Mutating a minibinder against a Nitrospinota flavoprotein

The target is a flavoprotein from a Nitrospinota bacterium, possibly a single domain of it. Its site spans strands, helices and loops, mixing nonpolar side chains with charged ones and exposed backbone. All structures and binding effects here are computed estimates, presumably reasonable but not measured.

Target sequence: MGKIAWGITGAGHFLRESLEIYRAIAPGRADLFVSQAGIEVLKMYSLAVPDGAVCDKSASTTACRAFSSGAYDVFVVAPATSNSVAKFALGISDCMMSTLFAQCGKSRTPIIVLPSDAEESMDSMGATKPVKIYPRFVDLENVEKLKRFDGVSVAFSTAELKEMLAPHLAKRK

Starting binder: SIEELVDSLLESRQFNIASDIIDEAYFAAKRKDKDEETEDMKFVRRLFVKLYAYKQEAYRRRD

Predicted structure:
Amino acid sequence: MGKIAWGITGAGHFLRESLEIYRAIAPGRADLFVSQAGIEVLKMYSLAVPDGAVCDKSASTTACRAFSSGAYDVFVVAPATSNSVAKFALGISDCMMSTLFAQCGKSRTPIIVLPSDAEESMDSMGATKPVKIYPRFVDLENVEKLKRFDGVSVAFSTAELKEMLAPHLAKRK
Amino acid sequence: SIEELVDSLLESRQFNIASDIIDEAYFAAKRKDKDEETEDMKFVRRLFVKLYAYKQEAYRRRD
């Protein structure tokens, strides 16, 4: 019976909602990985980095070993920045998050990605005020590329993400 | 119906086509009403979950 691996990258869109879902997971059922940019965006949004989070550059080798040994049933990257999505789509593995993404392909660990930049125009709740966001066409194309990856599923809302996760949470019984 | 089409595609493991149809339905529903709890959005989410379950099962069986 495996755990959930949860990656947070440096996007504000979906950040609060993603943390709410993560925090509702029973203790010991999920491990959290936060990118360097994710730490900065959490600060910007006045959100604490959850206790026990693995932060960028300190534990990638250990985390990869846990993935290959079957510790995780699923790897969730939520929110995933357009930069992270681009690295995933191109097979670049130059940081903790992109290295873990690549390791999941090698270990046959399913991945769910919640991209922050998935529509031509979007409403978001910025750090302090509502904002309108206009993702570039290349950002949308990279999301489409990820949809074609074996073992990768893309959610377009936190409501969809919650429902995709429900079977993994029910596995405890 | 779209659900019957999706079911057929999933049974034949045509996941990319199913995904495209479901995503188009999602964004069409969102253009009508951004509320995530409309009946159209709930229906599309059920299709997403079904697709995810089929993909995960297929991925697990590759061994």

The 63-residue binder meets the site mainly through helices 2 and 3. Every mutation is in the binder, and the target residues named below are all numbered 73 or higher. Each step begins from the running best, initially the starting binder.

1. Helix 3 receives p.Phe48Asp and p.Lys55Arg. Phe48 rests against target Phe156 and Glu160, and Lys55 hydrogen-bonds to the Val152 backbone. The pair makes predicted binding weaker and is dropped. Arg55 adds backbone bonds to Lys147 and Phe149, but Asp48 loses Phe156 and sits near Glu160, while helix 2 loses some contacts. Repulsion between the acids and lost nonpolar packing may outweigh the new bonds.

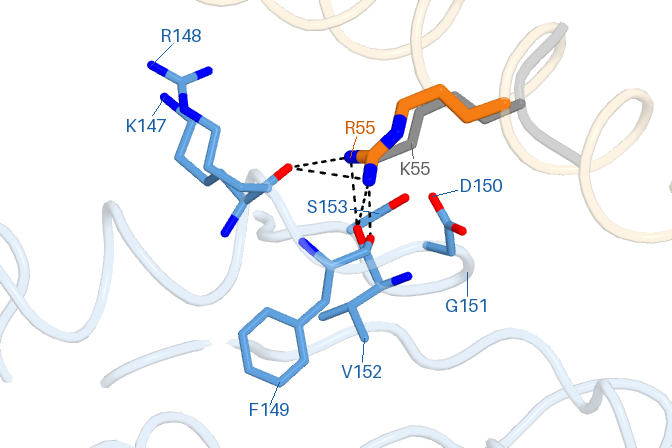
p.Lys55Arg beside target Lys147, Phe149 and Val152, with the old side chain gray, the new one orange and target residues blue. Dashes in these pictures mark polar contacts in a single prediction; a bond that most other predictions lack is treated as absent in the text.

2. The mutations are p.Lys55Asp and p.Tyr59Phe. Lys55 bonds to the target's Val152 backbone, and Tyr59 lies against loop residues Arg108, Pro110, Asp150 and Gly151. These helix 3 changes in the binder greatly weaken predicted binding and are discarded. The variant cannot be placed reliably. Aspartate cannot donate lysine's hydrogen bond and phenylalanine lacks tyrosine's hydroxyl, so either could matter.

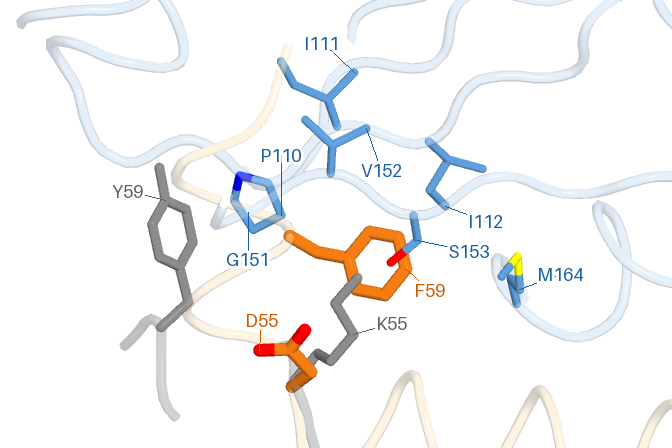
p.Tyr59Phe and p.Lys55Asp, overlaid on the earlier pose, with target Pro110, Gly151 and Val152.

3. This step combines p.Asp20Tyr in helix 2 with p.Arg62Tyr in the tail. Asp20 forms salt bridges with target Lys147 and Arg148, and Arg62 with Asp150. The binder with both should bind far less avidly than the running best, which stands. No dependable arrangement emerges, plausibly because neutral tyrosines cannot replace those charge pairs.

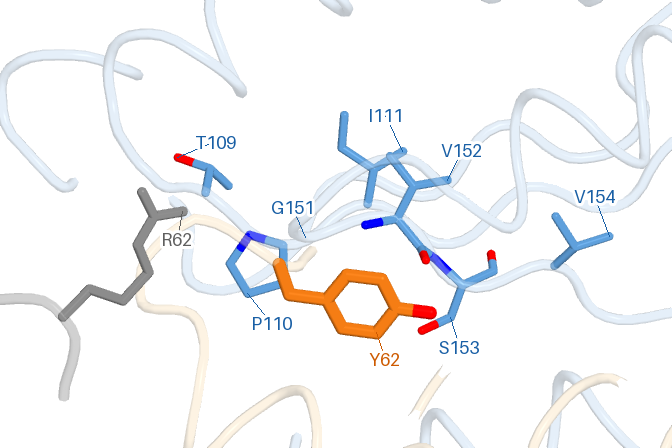
p.Arg62Tyr, overlaid on the earlier pose, with target Thr109, Pro110 and Gly151.

4. Helix 3 takes p.Gln56Ser and p.Tyr59Trp. Gln56 touches target Pro110, and Tyr59 covers the loops around Pro110 and Gly151. What happens to predicted binding is that it goes up, and both mutations carry forward. Ser56 still meets Pro110, while Trp59 keeps tyrosine's partners and also reaches Gly105. Binder Lys55 gains a bond to the Lys147 backbone, though Asp20 loses its bridge to that residue. The larger indole probably covers the loops better, perhaps with serine making room.

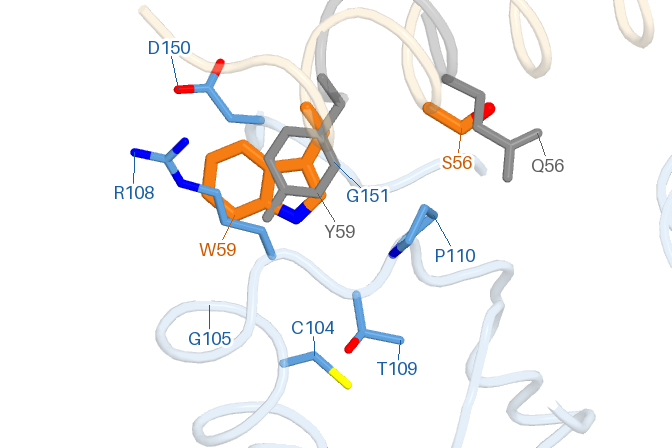
p.Tyr59Trp and p.Gln56Ser with target Gly105, Arg108, Pro110 and Asp150.

5. Next come p.Glu36Arg in a loop and p.Arg45Ala in helix 3. Glu36 grazes target Ser157, while Arg45 lies along Ala159 and Glu160 and forms a salt bridge with Glu163. With these mutations, modelled binding weakens, and neither is kept. Neither new residue holds a lasting contact. Removing a long, positive side chain from this acidic helix is the likelier cost.

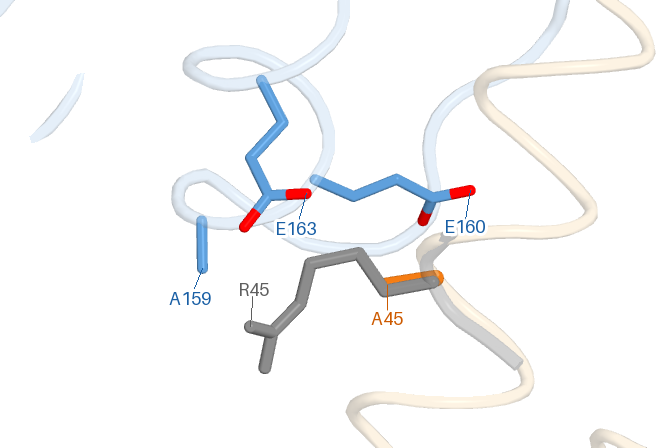
p.Arg45Ala with target Ala159, Glu160 and Glu163.

6. The pair is p.Phe48Leu and p.Trp59Phe. Phe48 contacts target Phe156 and Glu160, and Trp59 spans the loops bearing Gly105 and Gly151. As far as predicted binding goes, the pair is strongly detrimental and is set aside. The binder's position becomes uncertain. Both side chains shrink, so lost packing is a reasonable guess; Phe59 also featured in step 2.

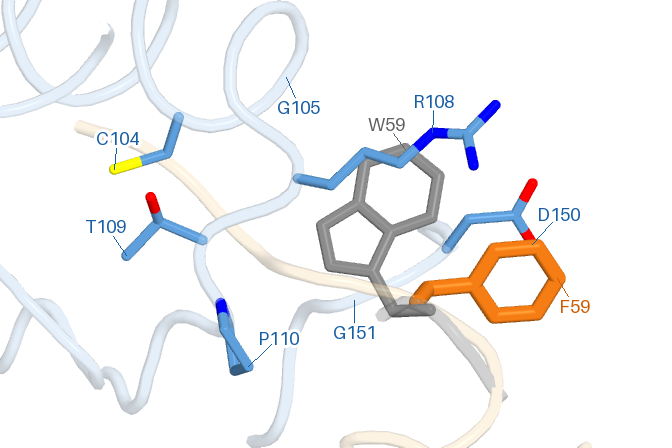
p.Trp59Phe, overlaid on the earlier pose, with target Gly105, Pro110 and Gly151.

7. Helix 3 receives p.Tyr52Asn and p.Trp59Gln. Tyr52 sits against target Ile112, Ser153 and Met164 and hydrogen-bonds to His168, while Trp59 covers Pro110 and its surroundings. The change makes computed binding much weaker, leaving the running best in place. No trustworthy complex results, probably because smaller polar amides cannot supply the rings' broad packing surfaces.

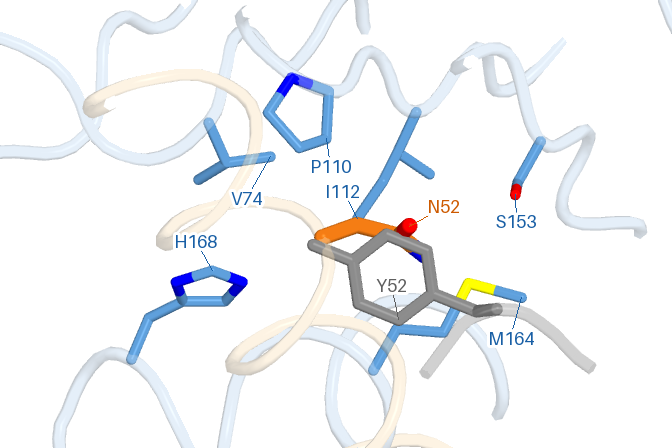
p.Tyr52Asn, overlaid on the earlier pose, with target Ile112, Met164 and His168.

8. This step joins p.Val49Glu to p.Tyr52His. Val49 touches target Glu163 and Met164, beside Tyr52 on the Ile112 and Met164 patch. These mid-helix mutations in the binder weaken predicted binding and are dropped. Glu49 adds contact with Pro167, and His52 keeps tyrosine's partners and gains a hydrogen bond to Ser153, but binder Arg45 loses its bridge to Glu163. An acid beside Glu163 and a more polar ring on a nonpolar patch may both be unfavorable.

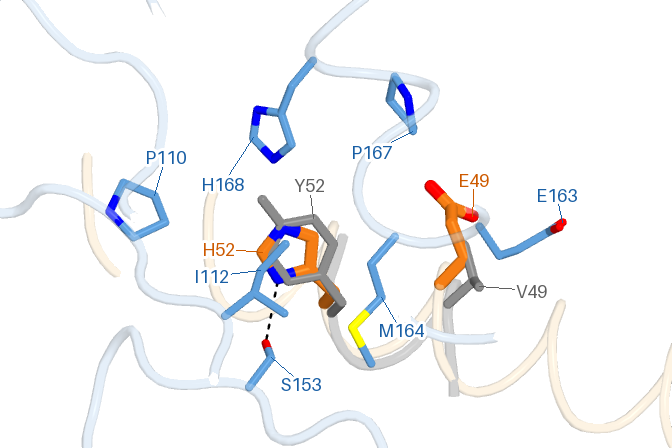
p.Tyr52His and p.Val49Glu with target Ile112, Ser153, Glu163 and Met164.

9. The mutations are p.Trp59Leu and p.Arg60Thr, late in helix 3. Both original residues touch target Pro110, and Arg60 also bonds to the Asp73 backbone. The binder with this pair should bind far less avidly than the running best, so neither stays. Its placement is unresolved. Leucine likely covers less of the loops, and threonine may be too short to reach Asp73.

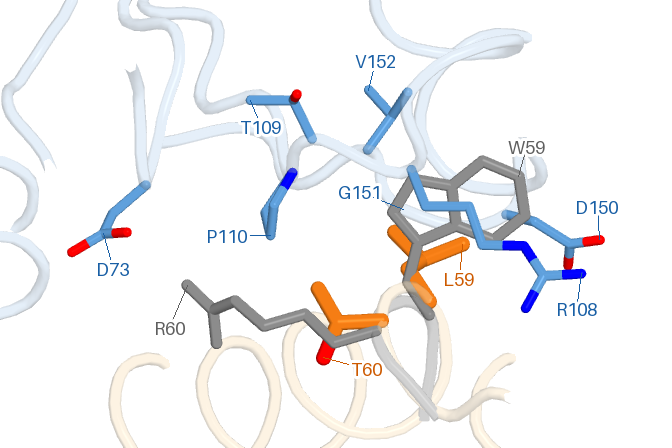
p.Trp59Leu and p.Arg60Thr, overlaid on the earlier pose, with target Asp73, Arg108 and Pro110.

10. Next are p.Phe48Met and p.Arg62Tyr. Phe48 meets target Phe156 and Glu160, while Arg62 leans on Arg108, with a backbone hydrogen bond, despite their like charges. What happens to expected binding is that it goes down sharply, and the pair is discarded. Met48 keeps phenylalanine's partners, but Tyr62 makes no stable contact and the binder shifts. That casts suspicion on Tyr62, shared with step 3, without isolating it.

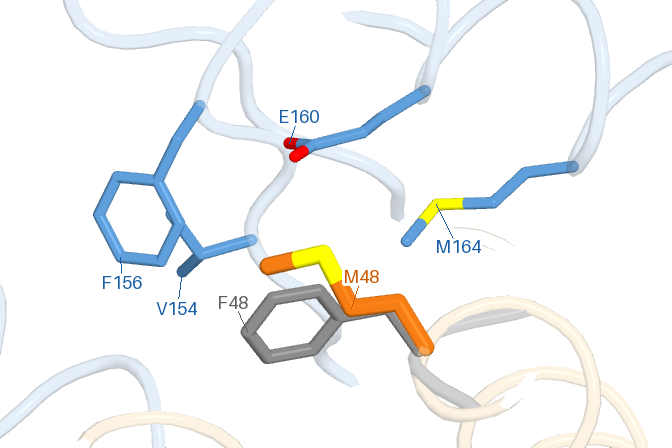
p.Phe48Met with target Phe156, Glu160 and Met164.

11. Helix 2 takes p.Asn16Leu and helix 3 takes p.Arg45Leu. Asn16 touches target Arg148, and Arg45 pairs with Glu163. With the leucines, predicted binding weakens greatly, and the running best stands. The variant has no reliable docking position. Both mutations put nonpolar groups against charged surface, and the lost charge at 45 may matter, as in step 5.

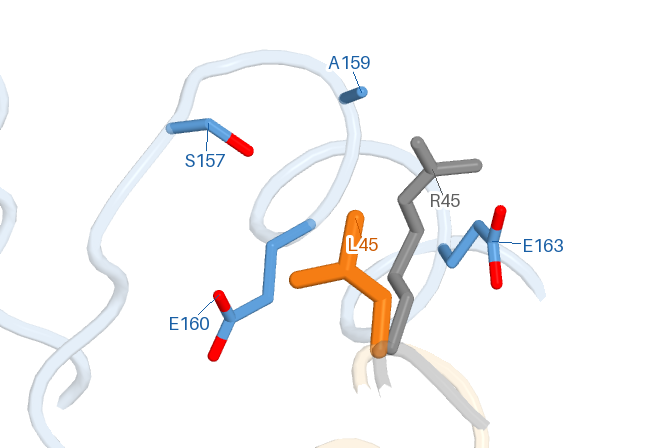
p.Arg45Leu, overlaid on the earlier pose, with target Ala159, Glu160 and Glu163.

12. Helix 2 receives p.Ser19Asn and p.Phe27Tyr. Ser19 only brushes target Lys147 and Arg148, and Phe27 has no persistent contact in the running best. As far as modelled binding goes, the pair is beneficial, and both carry forward. Asn19 settles against Lys147, and Tyr27 just reaches Ala118. Slightly longer polar side chains may close small gaps, though these modest contacts explain the gain only partly.

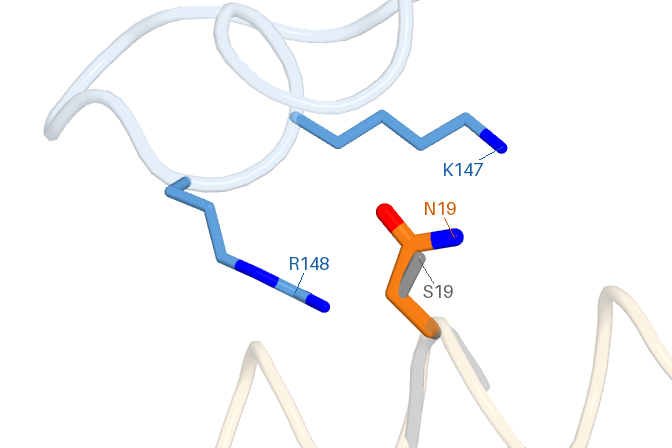
p.Ser19Asn with target Lys147 and Arg148.

13. The pair is p.Asp20Glu and p.Lys55Val. Asp20 forms a salt bridge with target Arg148, and Lys55 now bonds to the backbones of Lys147, Phe149 and Val152. The change makes predicted binding far weaker and is dropped. The bound geometry is uncertain. Glutamate preserves the charge, whereas valine's side chain cannot hydrogen-bond, so losing Lys55 is the more plausible cause.

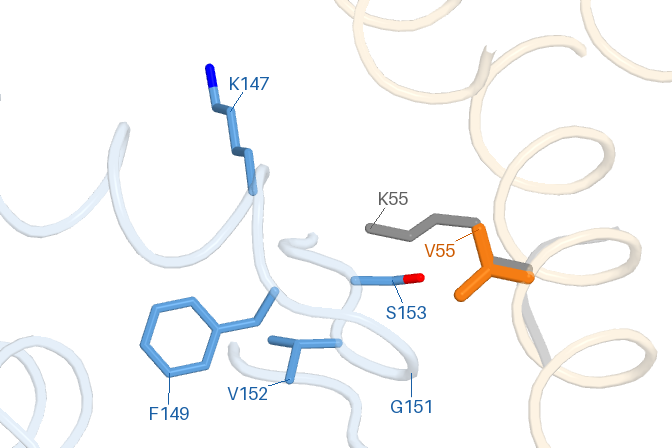
p.Lys55Val, overlaid on the earlier pose, with target Lys147, Phe149 and Val152.

14. This step combines p.Phe48Leu and p.Tyr52Phe. Phe48 touches target Phe156 and Glu160, while Tyr52 contacts Ile112, Ser153 and Met164 and bonds to His168. These helix 3 mutations in the binder strengthen predicted binding and are kept. Leu48 adds Met164, Phe52 gives up the His168 bond and gains Val74, and binder Arg45 moves its salt bridge from Glu163 to Glu160. The pair probably fits the nonpolar patch more closely. Leu48 being tolerated here points toward Phe59 in step 6, although the surrounding sequence differs.

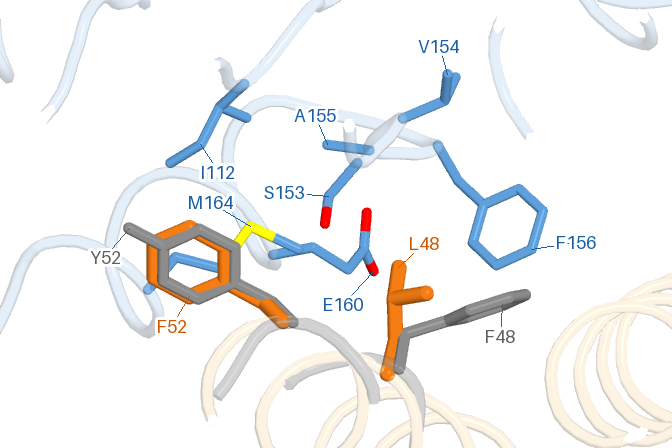
p.Tyr52Phe and p.Phe48Leu with target Ile112, Phe156 and Met164.

15. The mutations are p.Glu37Ser in a loop and p.Arg61Ser in helix 3. Glu37 skims target Ala159, and Arg61 has no consistent partner. The binder with both should bind about as avidly as the running best, which is retained. Neither serine engages the target steadily, suggesting that these positions are peripheral.

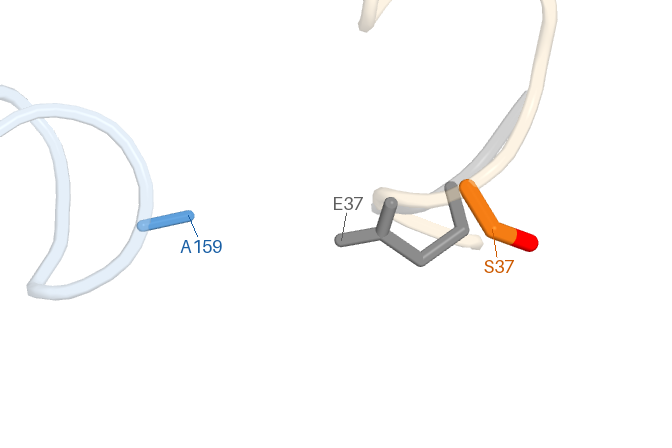
p.Glu37Ser with target Ala159.

16. This step pairs p.Glu36Leu with p.Arg61Leu. Glu36 lightly touches target Ser157, and Arg61 again lacks a partner. With these mutations, computed binding holds about steady, and they are not adopted. Leu36 grazes Ser157 and Leu61 grazes Arg108, probably burying too little surface to matter.

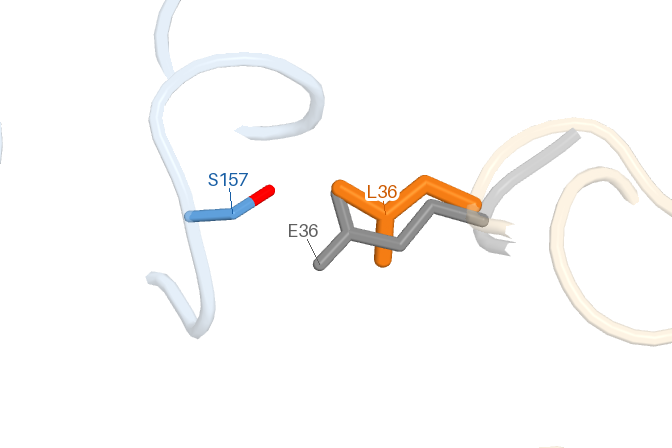
p.Glu36Leu with target Ser157.

The overall best design comes from step 14 and carries p.Ser19Asn, p.Phe27Tyr, p.Phe48Leu, p.Tyr52Phe, p.Gln56Ser and p.Tyr59Trp. It is predicted to bind far better than the start, with a confidently modelled interface.

Final binder: SIEELVDSLLESRQFNIANDIIDEAYYAAKRKDKDEETEDMKFVRRLLVKLFAYKSEAWRRRD

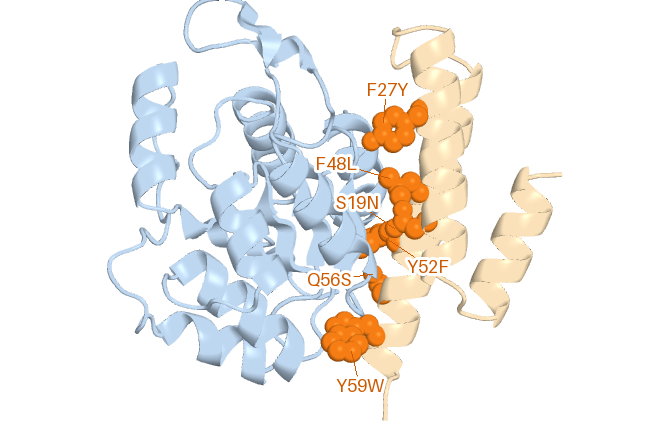
The whole final complex, with the target pale blue, the binder pale orange and side chains that differ from the start as orange spheres.

The predictions favor an interface carried by binder helix 3, though every mutation comes paired and individual roles remain inferences. They favor nonpolar Leu48 and Phe52 over target Val74, Ile112, Phe156 and Met164, with Val49 alongside. They also favor broad Trp59, accompanied by small Ser56, on the loops around Pro110. Long, positive side chains suit the surroundings: binder Arg45 by target Glu160 and Glu163, Lys55 at the backbone of Lys147, Phe149 and Val152, Arg60 at the Asp73 backbone, and Arg62 by Asp150. On helix 2, polar Asn16 and Asn19 and acidic Asp23 face target Lys147 and Arg148.

The predictions disfavor pairs that put acids at binder position 48, 49 or 55, smaller polar residues at 52, smaller side chains at 59, or uncharged residues in place of those lysine and arginine contacts. The changes tried at 37 and 61, like leucine at 36, appear to offer little.